# Editing a minibinder against L-2-amino-thiazoline-4-carboxylic acid hydrolase

Target sequence: MGEIKNVATLTKDEQANINRAAIEHRATWMGLIYDEFRKAGIDPEPIFRKAIRKCGNIHGENFKAACSDPEDCRDFAKVFLNDLGRKTFEQEVHQVTETEVPVDFHYCALLNAWKKLGFDDETCAVLCDIAMDGDRGIAEAMGLDLELTDTLAKGCPTCKLCFHK

Starting binder sequence: GNPYDFFKQLFKELKNSGDPEDFMFAVMMFAYQITMKIAELLNKGDKKSLKKAKKLIEDSDLFDKDFFMKELDKIERRNAN

Co-folded model of the target and the binder:
């Protein structure tokens, strides 16, 4: 693993800039609350995972309701992957099939916010994994499994996600 | 407002209630709701949705509101031309 490299290449798109700033807002709250509670001797991780998982469940139920056929991962991909998300995270979508949705994220605004706050690489990796409970919650609502093999926060070139049956 | 001051006030009140886990849960749910709504309105992208996004940002405790407004103004100007 190399050092964390998390650099946006699409930098002048107004919609992406707005969405990234909104994501950084919630990531900043998450990081600051995490840090203050740990200093106070309270482990914030279990309750963060619970809250973020529930947000993911809500999102995933909305995606499921929007699918023409929620048993077909191609329909899930149409609602889960949109132009704003593609620009915001610089997503690279691989071959989507009836059974799987493989996507690489080349940029993460959450990670950008935590690095700006001065958190070390280990803390960034923990926060990143906690935040992925949102994606785990979506998978849960869709009745899918989720593989999370690589992350930018661990020094990988991309975050590699695959929702699958 | 300053998000640190807002957080400090909420944390103090919930800590005095003796349930800091409920505090963390509520703050995270709130932060997610506002950012998700902004993303929804941006993804729709029509004139009505962009106007709603500006109102949501104005009424919120988001920091750096001027940045959000400047970027939304650029989108509206581009769409008008």
């Amino acid at each position: 693993m190399g050092e964390i490299k998390n650099v946006a290449t699409l930098t002048k798109d107004e919609q992406a800039n707005i969405n990234r700033a909104a994501i950084e807002h919630r990531a900043t709250w998450m990081g600051l609350i995490y840090d203050e509670f740990r200093k106070a001797g309270i482990d914030p991780e279990p309750i963060f995972r619970k809250a973020i998982r529930k947000c993911g469940n809500i999102h995933g139920e909305n995606f499921k309701a929007a699918c023409s056929d929620p048993e077909d991962c191609r329909d899930f991909a149409k609602v889960f992957l949109n132009d704003l998300g593609r620009k915001t995270f610089e997503q690279e979508v691989h071959q989507v099939t009836e059974t799987e949705v493989p996507v690489d994220f080349h940029y993460c605004a959450l990670l950008n916010a935590w690095k700006k706050l001065g958190f070390d690489d280990e803390t960034c990796a923990v926060l990143c994994d906690i935040a992925m409970d949102g994606d785990r919650g979506i998978a849960e609502a869709m009745g899918l499994d989720l593989e999370l093999t690589d992350t930018l926060a661990k020094g990988c070139p991309t975050c590699k996600l695959c929702f699958h049956k | 407002g300053n998000p640190y001051d807002f957080f400090k006030q909420l944390f103090k009140e919930l800590k005095n209630s003796g349930d800091p886990e409920d505090f963390m849960f509520a703050v995270m749910m709130f932060a997610y709701q506002i950012t998700m709504k902004i993303a929804e309105l941006l993804n729709k992208g029509d004139k009505k949705s962009l106007k709603k996004a500006k109102k949501l940002i104005e009424d919120s405790d988001l920091f750096d509101k001027d940045f959000f407004m400047k970027e939304l103004d650029k989108i509206e100007r581009r769409n008008a031309n």

The site on this bacterial hydrolase is mostly helical, mixing nonpolar residues such as I18, W29 and F48 with polar ones such as E14, R26 and H59. The 81-residue binder initially meets it mainly through helices 2 and 4. All structures and binding effects here are computed, not measured.

Each mutant is compared with the parent sequence, the best design so far. Edited residues are always the binder's, and the partners they touch are the target's.

## F7->V, L42->H, F68->L

F7 has no steady partner, L42 touches Q15, I18, N19 and L84, and F68 lies against I18, A21 and A22. What happens when all three change?

The mutant is predicted to be strongly deleterious, with no reliable bound arrangement. Weakened nonpolar packing around I18 is a possible cause.

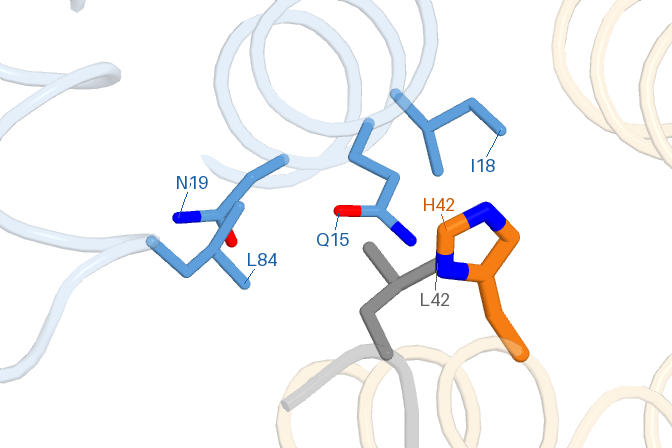
L42->H near target Q15, I18, N19 and L84, with the old side chain gray, the new one orange and target residues blue. Throughout, dashed lines are the polar contacts of just the one model drawn; a bond that most other predictions lack is treated as absent in the text.

## Y32->H, D61->A, K74->D

Y32 rests on R26, I52 and C55, D61 grazes H25, and K74 meets E14. How does this combination fare?

It is computed to be highly unfavorable, and the binder cannot be placed with confidence. An aspartate beside E14 could be repelled, though the edits are not tested separately.

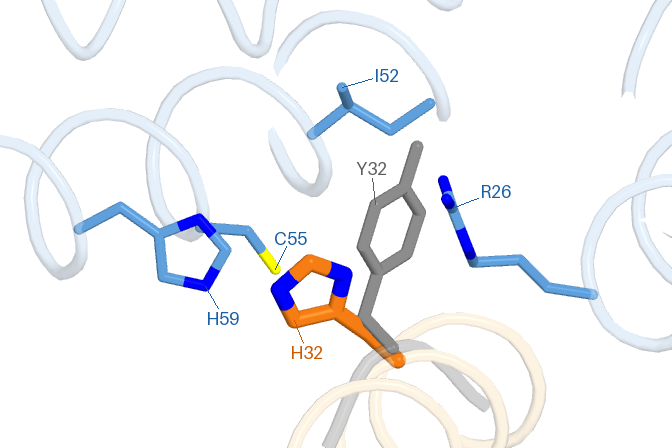
Y32->H near target R26, I52, C55 and H59.

## F25->N

F25, in helix 2, lies across I47, K50, A51 and K54. What does asparagine do here?

This edit alone is predicted to be severely deleterious, leaving no dependable model of the complex. A small amide probably cannot replace the ring's broad nonpolar surface.

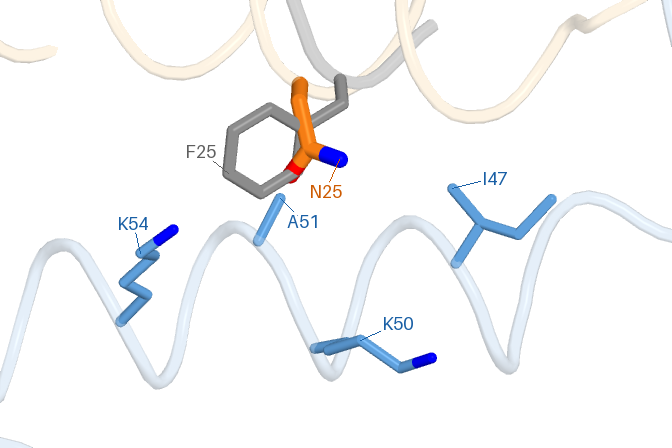
F25->N near target I47, K50, A51 and K54.

## M29->Q, Y32->D, F63->Q

M29 touches A51 and C55, Y32 touches R26, I52 and C55, and the loop's F63 touches H25 and T28. What follows from making them more polar?

A large benefit is predicted, and this mutant becomes the parent sequence. D32 forms a salt bridge with R26 and a hydrogen bond with H59, while Q29 only brushes C55 and I58 and Q63 has no steady partner. In helix 1, binder F7, L10 and F11 now reach target L32, W29 and E36, respectively. The benefit may reflect this reseating, and no single edit can claim it.

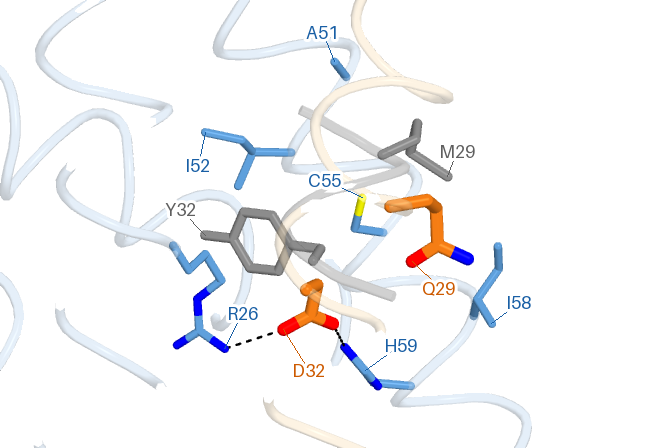
Y32->D and M29->Q near target R26, C55, I58 and H59.

## P20->H, L42->N, F68->L

P20 grazes I47, L42 packs against Q15 and I18, and F68 covers I18, A21 and A22. What is the combined effect?

It is computed to be unfavorable. H20 reaches F37, I42 and I47, and N42 adds a hydrogen bond to Q15's backbone, but L68 loses steady contact. The missing ring may outweigh those gains.

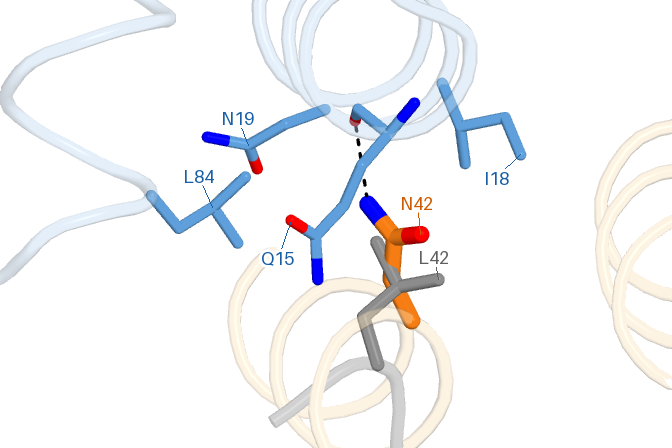
L42->N near target Q15, I18, N19 and L84.

## M28->I, E71->R

M28 reaches M30, F48 and I52, while E71 lies along E14, N17 and I18, hydrogen-bonding to N17. How do these replacements compare?

They are predicted to be strongly deleterious. I28 touches I52 and C55 but misses M30 and F48, and R71 merely skims I18. Branched isoleucine may lack methionine's reach, and the lost hydrogen bond may also matter.

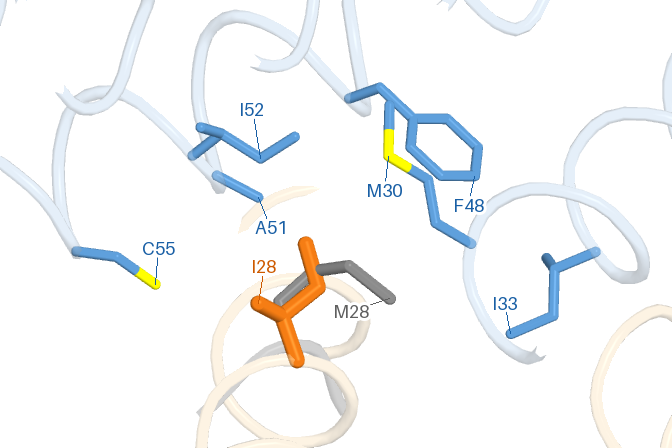
M28->I near target M30, F48, I52 and C55.

## L10->E, A39->V

L10 leans on W29, and A39 lightly touches N19 and L84. What do a new charge and extra bulk bring?

The pair is computed to be very unfavorable, with no trustworthy placement. Glutamate may suit the tryptophan face poorly, or valine may crowd its neighbors.

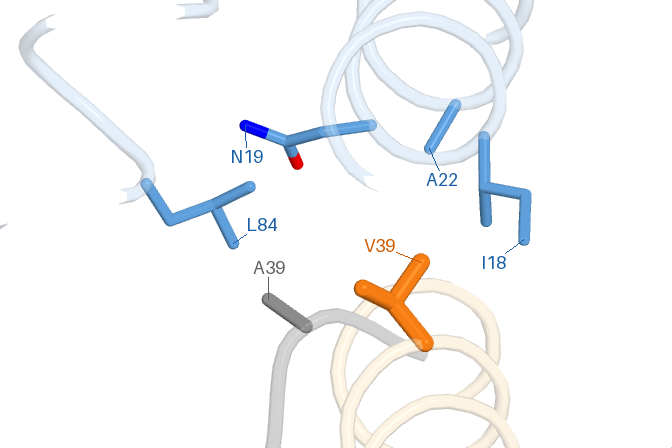
A39->V near target I18, N19, A22 and L84.

## Y4->W

Y4, in helix 1, rests on L32. What does a larger ring do?

Its predicted effect is strongly deleterious. W4 keeps L32 and adds E36, but binder M28 loses M30, F48 and I52. The extra bulk may shift the binder at the expense of that packing.

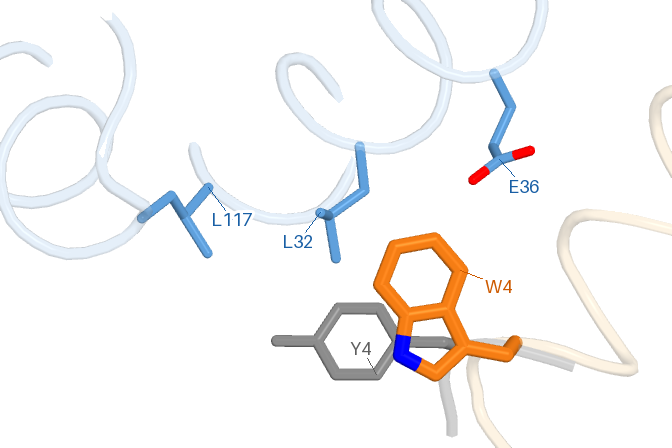
Y4->W near target L32, E36 and L117.

## F30->D, D32->T, I75->S

F30 touches W29, D32 bonds with R26 and H59, and I75 touches E14. How do smaller side chains perform?

Together they are computed to be highly unfavorable. D30 and S75 lose steady contact, and T32 still touches R26 but makes neither bond. Any of these losses could contribute.

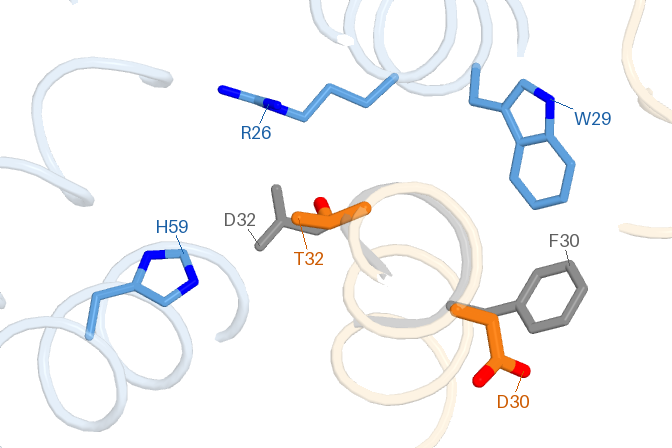
D32->T and F30->D near target R26, W29 and H59.

## Y4->N, V27->I

Y4 contacts L32, and V27 contacts W29. What comes of shrinking one and enlarging the other?

The mutant is predicted to be deleterious. I27 retains W29, but N4 has no steady partner, and binder M28 slips off F48 and I52. With the tryptophan result, this suggests tyrosine fits position 4 well, although I27 may share the blame.

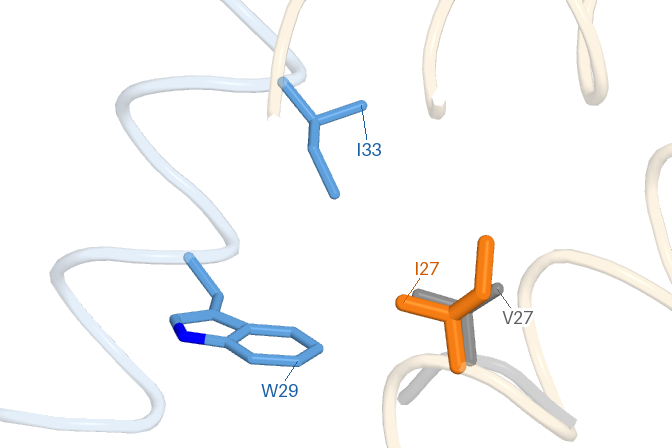
V27->I near target W29 and I33.

## P20->L, M28->L, R78->E

P20 grazes I47, M28 sits among M30, F48 and I52, and R78 forms a salt bridge with E14. Where do these edits lead?

The outcome is computed to be very unfavorable, and the binder's position becomes uncertain. E78 could repel E14, and leucine may fit less well than flexible methionine.

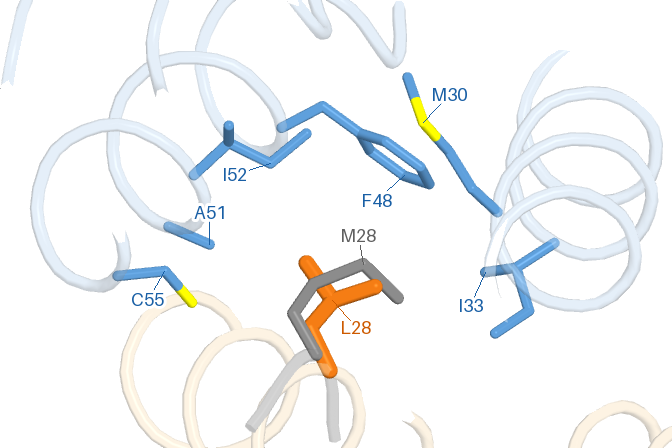
M28->L near target M30, F48, I52 and C55.

## K8->R

K8, in helix 1, touches E36. Does the kind of positive side chain matter?

The edit is predicted to be neutral and is not kept. R8 barely reaches E36, suggesting that this contact contributes little.

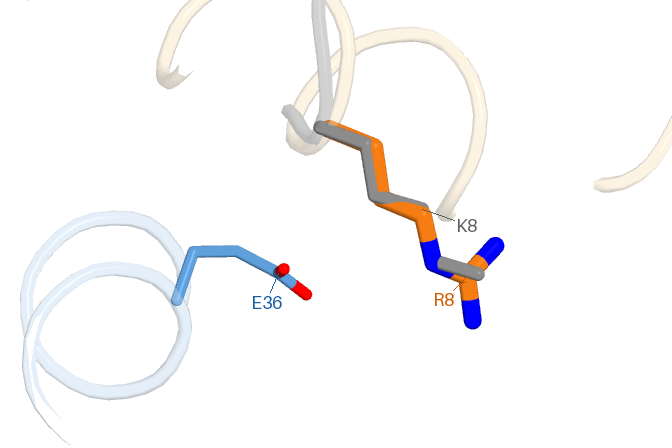
K8->R near target E36.

## K74->R

K74, in helix 4, touches E14. What does the same exchange do here?

It is computed to be strongly unfavorable. R74 gains a salt bridge with E14, so local contacts do not explain the result. Farther away, binder M28 loses F48 and I52 and binder D32 loses its bond to H59, hinting at a costly shift.

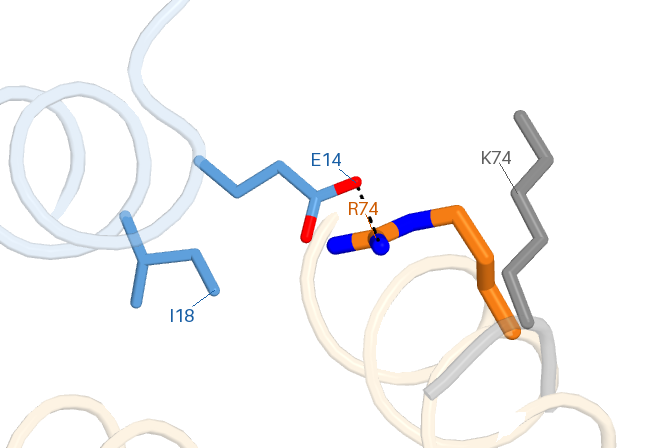
K74->R near target E14 and I18, with the old binder laid onto the new pose.

## F11->K, F25->Y, M36->H

F11 contacts E36, F37 and A40, F25 spans A51, K54, C55 and I58, and M36 meets H59. How does added polarity play out?

The prediction is strongly deleterious. H36 hydrogen-bonds to H59, but K11 only skims E36 and Y25 shifts to K50 and A51. Lost phenylalanine packing plausibly costs more than the new bond returns.

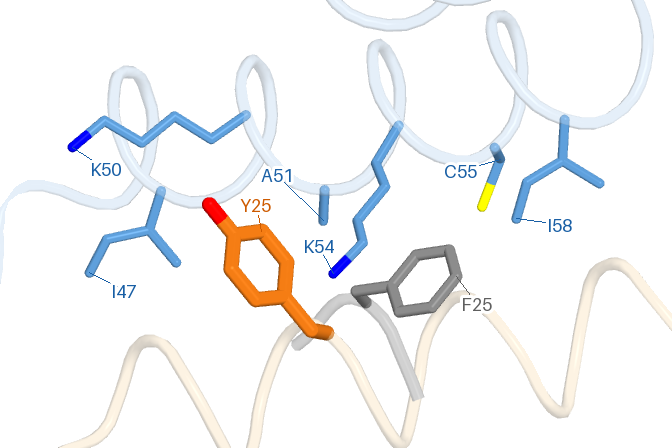
F25->Y near target K50, A51, K54, C55 and I58.

## D32->Y, N43->L

D32 bonds with R26 and H59, while N43 grazes L84. What happens with tyrosine restored and leucine added?

The pair is predicted to be beneficial, giving a new parent sequence. Y32 packs against R26, C55 and H59, and L43 against N82 and L84, although binder M28 loses I52. Broader packing may compensate for the lost bonds. Either edit could be responsible, but aspartate at 32 appears dispensable.

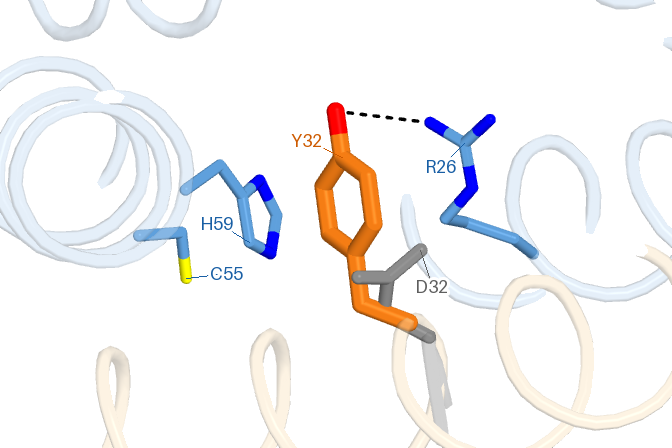
D32->Y near target R26, C55 and H59.

## T35->D

T35, in helix 2, touches A22 and I23 and hydrogen-bonds to A22's backbone. What does an acid do here?

This edit is computed to be favorable and is kept. D35 retains the packing and trades that hydrogen bond for a salt bridge with R26, probably restoring the charge pairing once supplied by D32. Binder Q29 and D61 also gain hydrogen bonds to target H59 and H25, respectively.

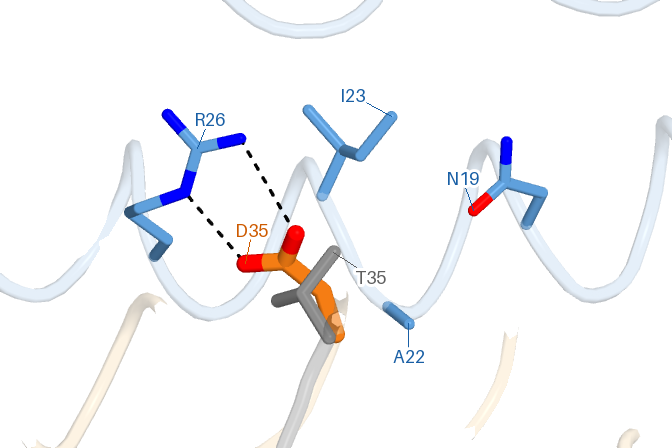
T35->D near target N19, A22, I23 and R26.

## The resulting design

The best design carries M29->Q, T35->D, N43->L and F63->Q. It is predicted to bind far better than the starting binder, with a confidently modelled interface.

Final sequence: GNPYDFFKQLFKELKNSGDPEDFMFAVMQFAYQIDMKIAELLLKGDKKSLKKAKKLIEDSDLQDKDFFMKELDKIERRNAN

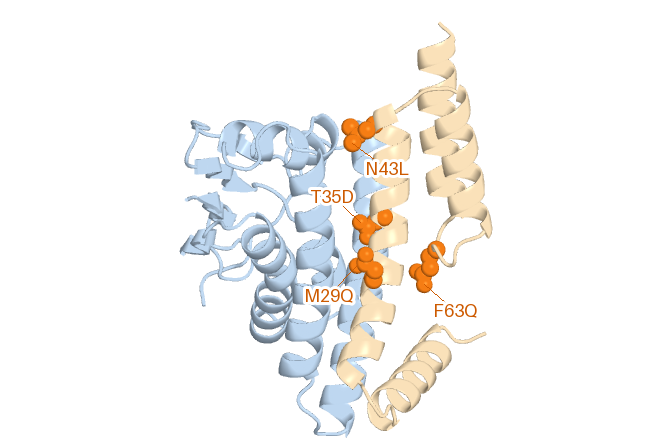
The whole final complex, with the target pale blue, the binder pale orange and side chains that differ from the start as orange spheres.

## What does this target want from a binder?

The predictions favor nonpolar packing along helix 2, with binder F25 against target A51, K54, C55 and I58, and binder M28 reaching target M30 and F48. Around target R26, they favor an aspartate at binder position 35 alongside a tyrosine at 32.

On the flanks, they favor keeping binder Y4, L10 and F11 on the target helix bearing W29, L32 and F37, and binder L42 and F68 against target I18. Binder L43 adds packing on target L84, and binder R78 supplies a positive charge for target E14. Much of this support comes from combined edits, so individual contributions remain uncertain.

The single edits predicted to be worth avoiding are F25->N, Y4->W and K74->R. Acids facing target E14 also look risky. Mutants that gain a local contact while binder M28 loses target F48 are computed to be unfavorable.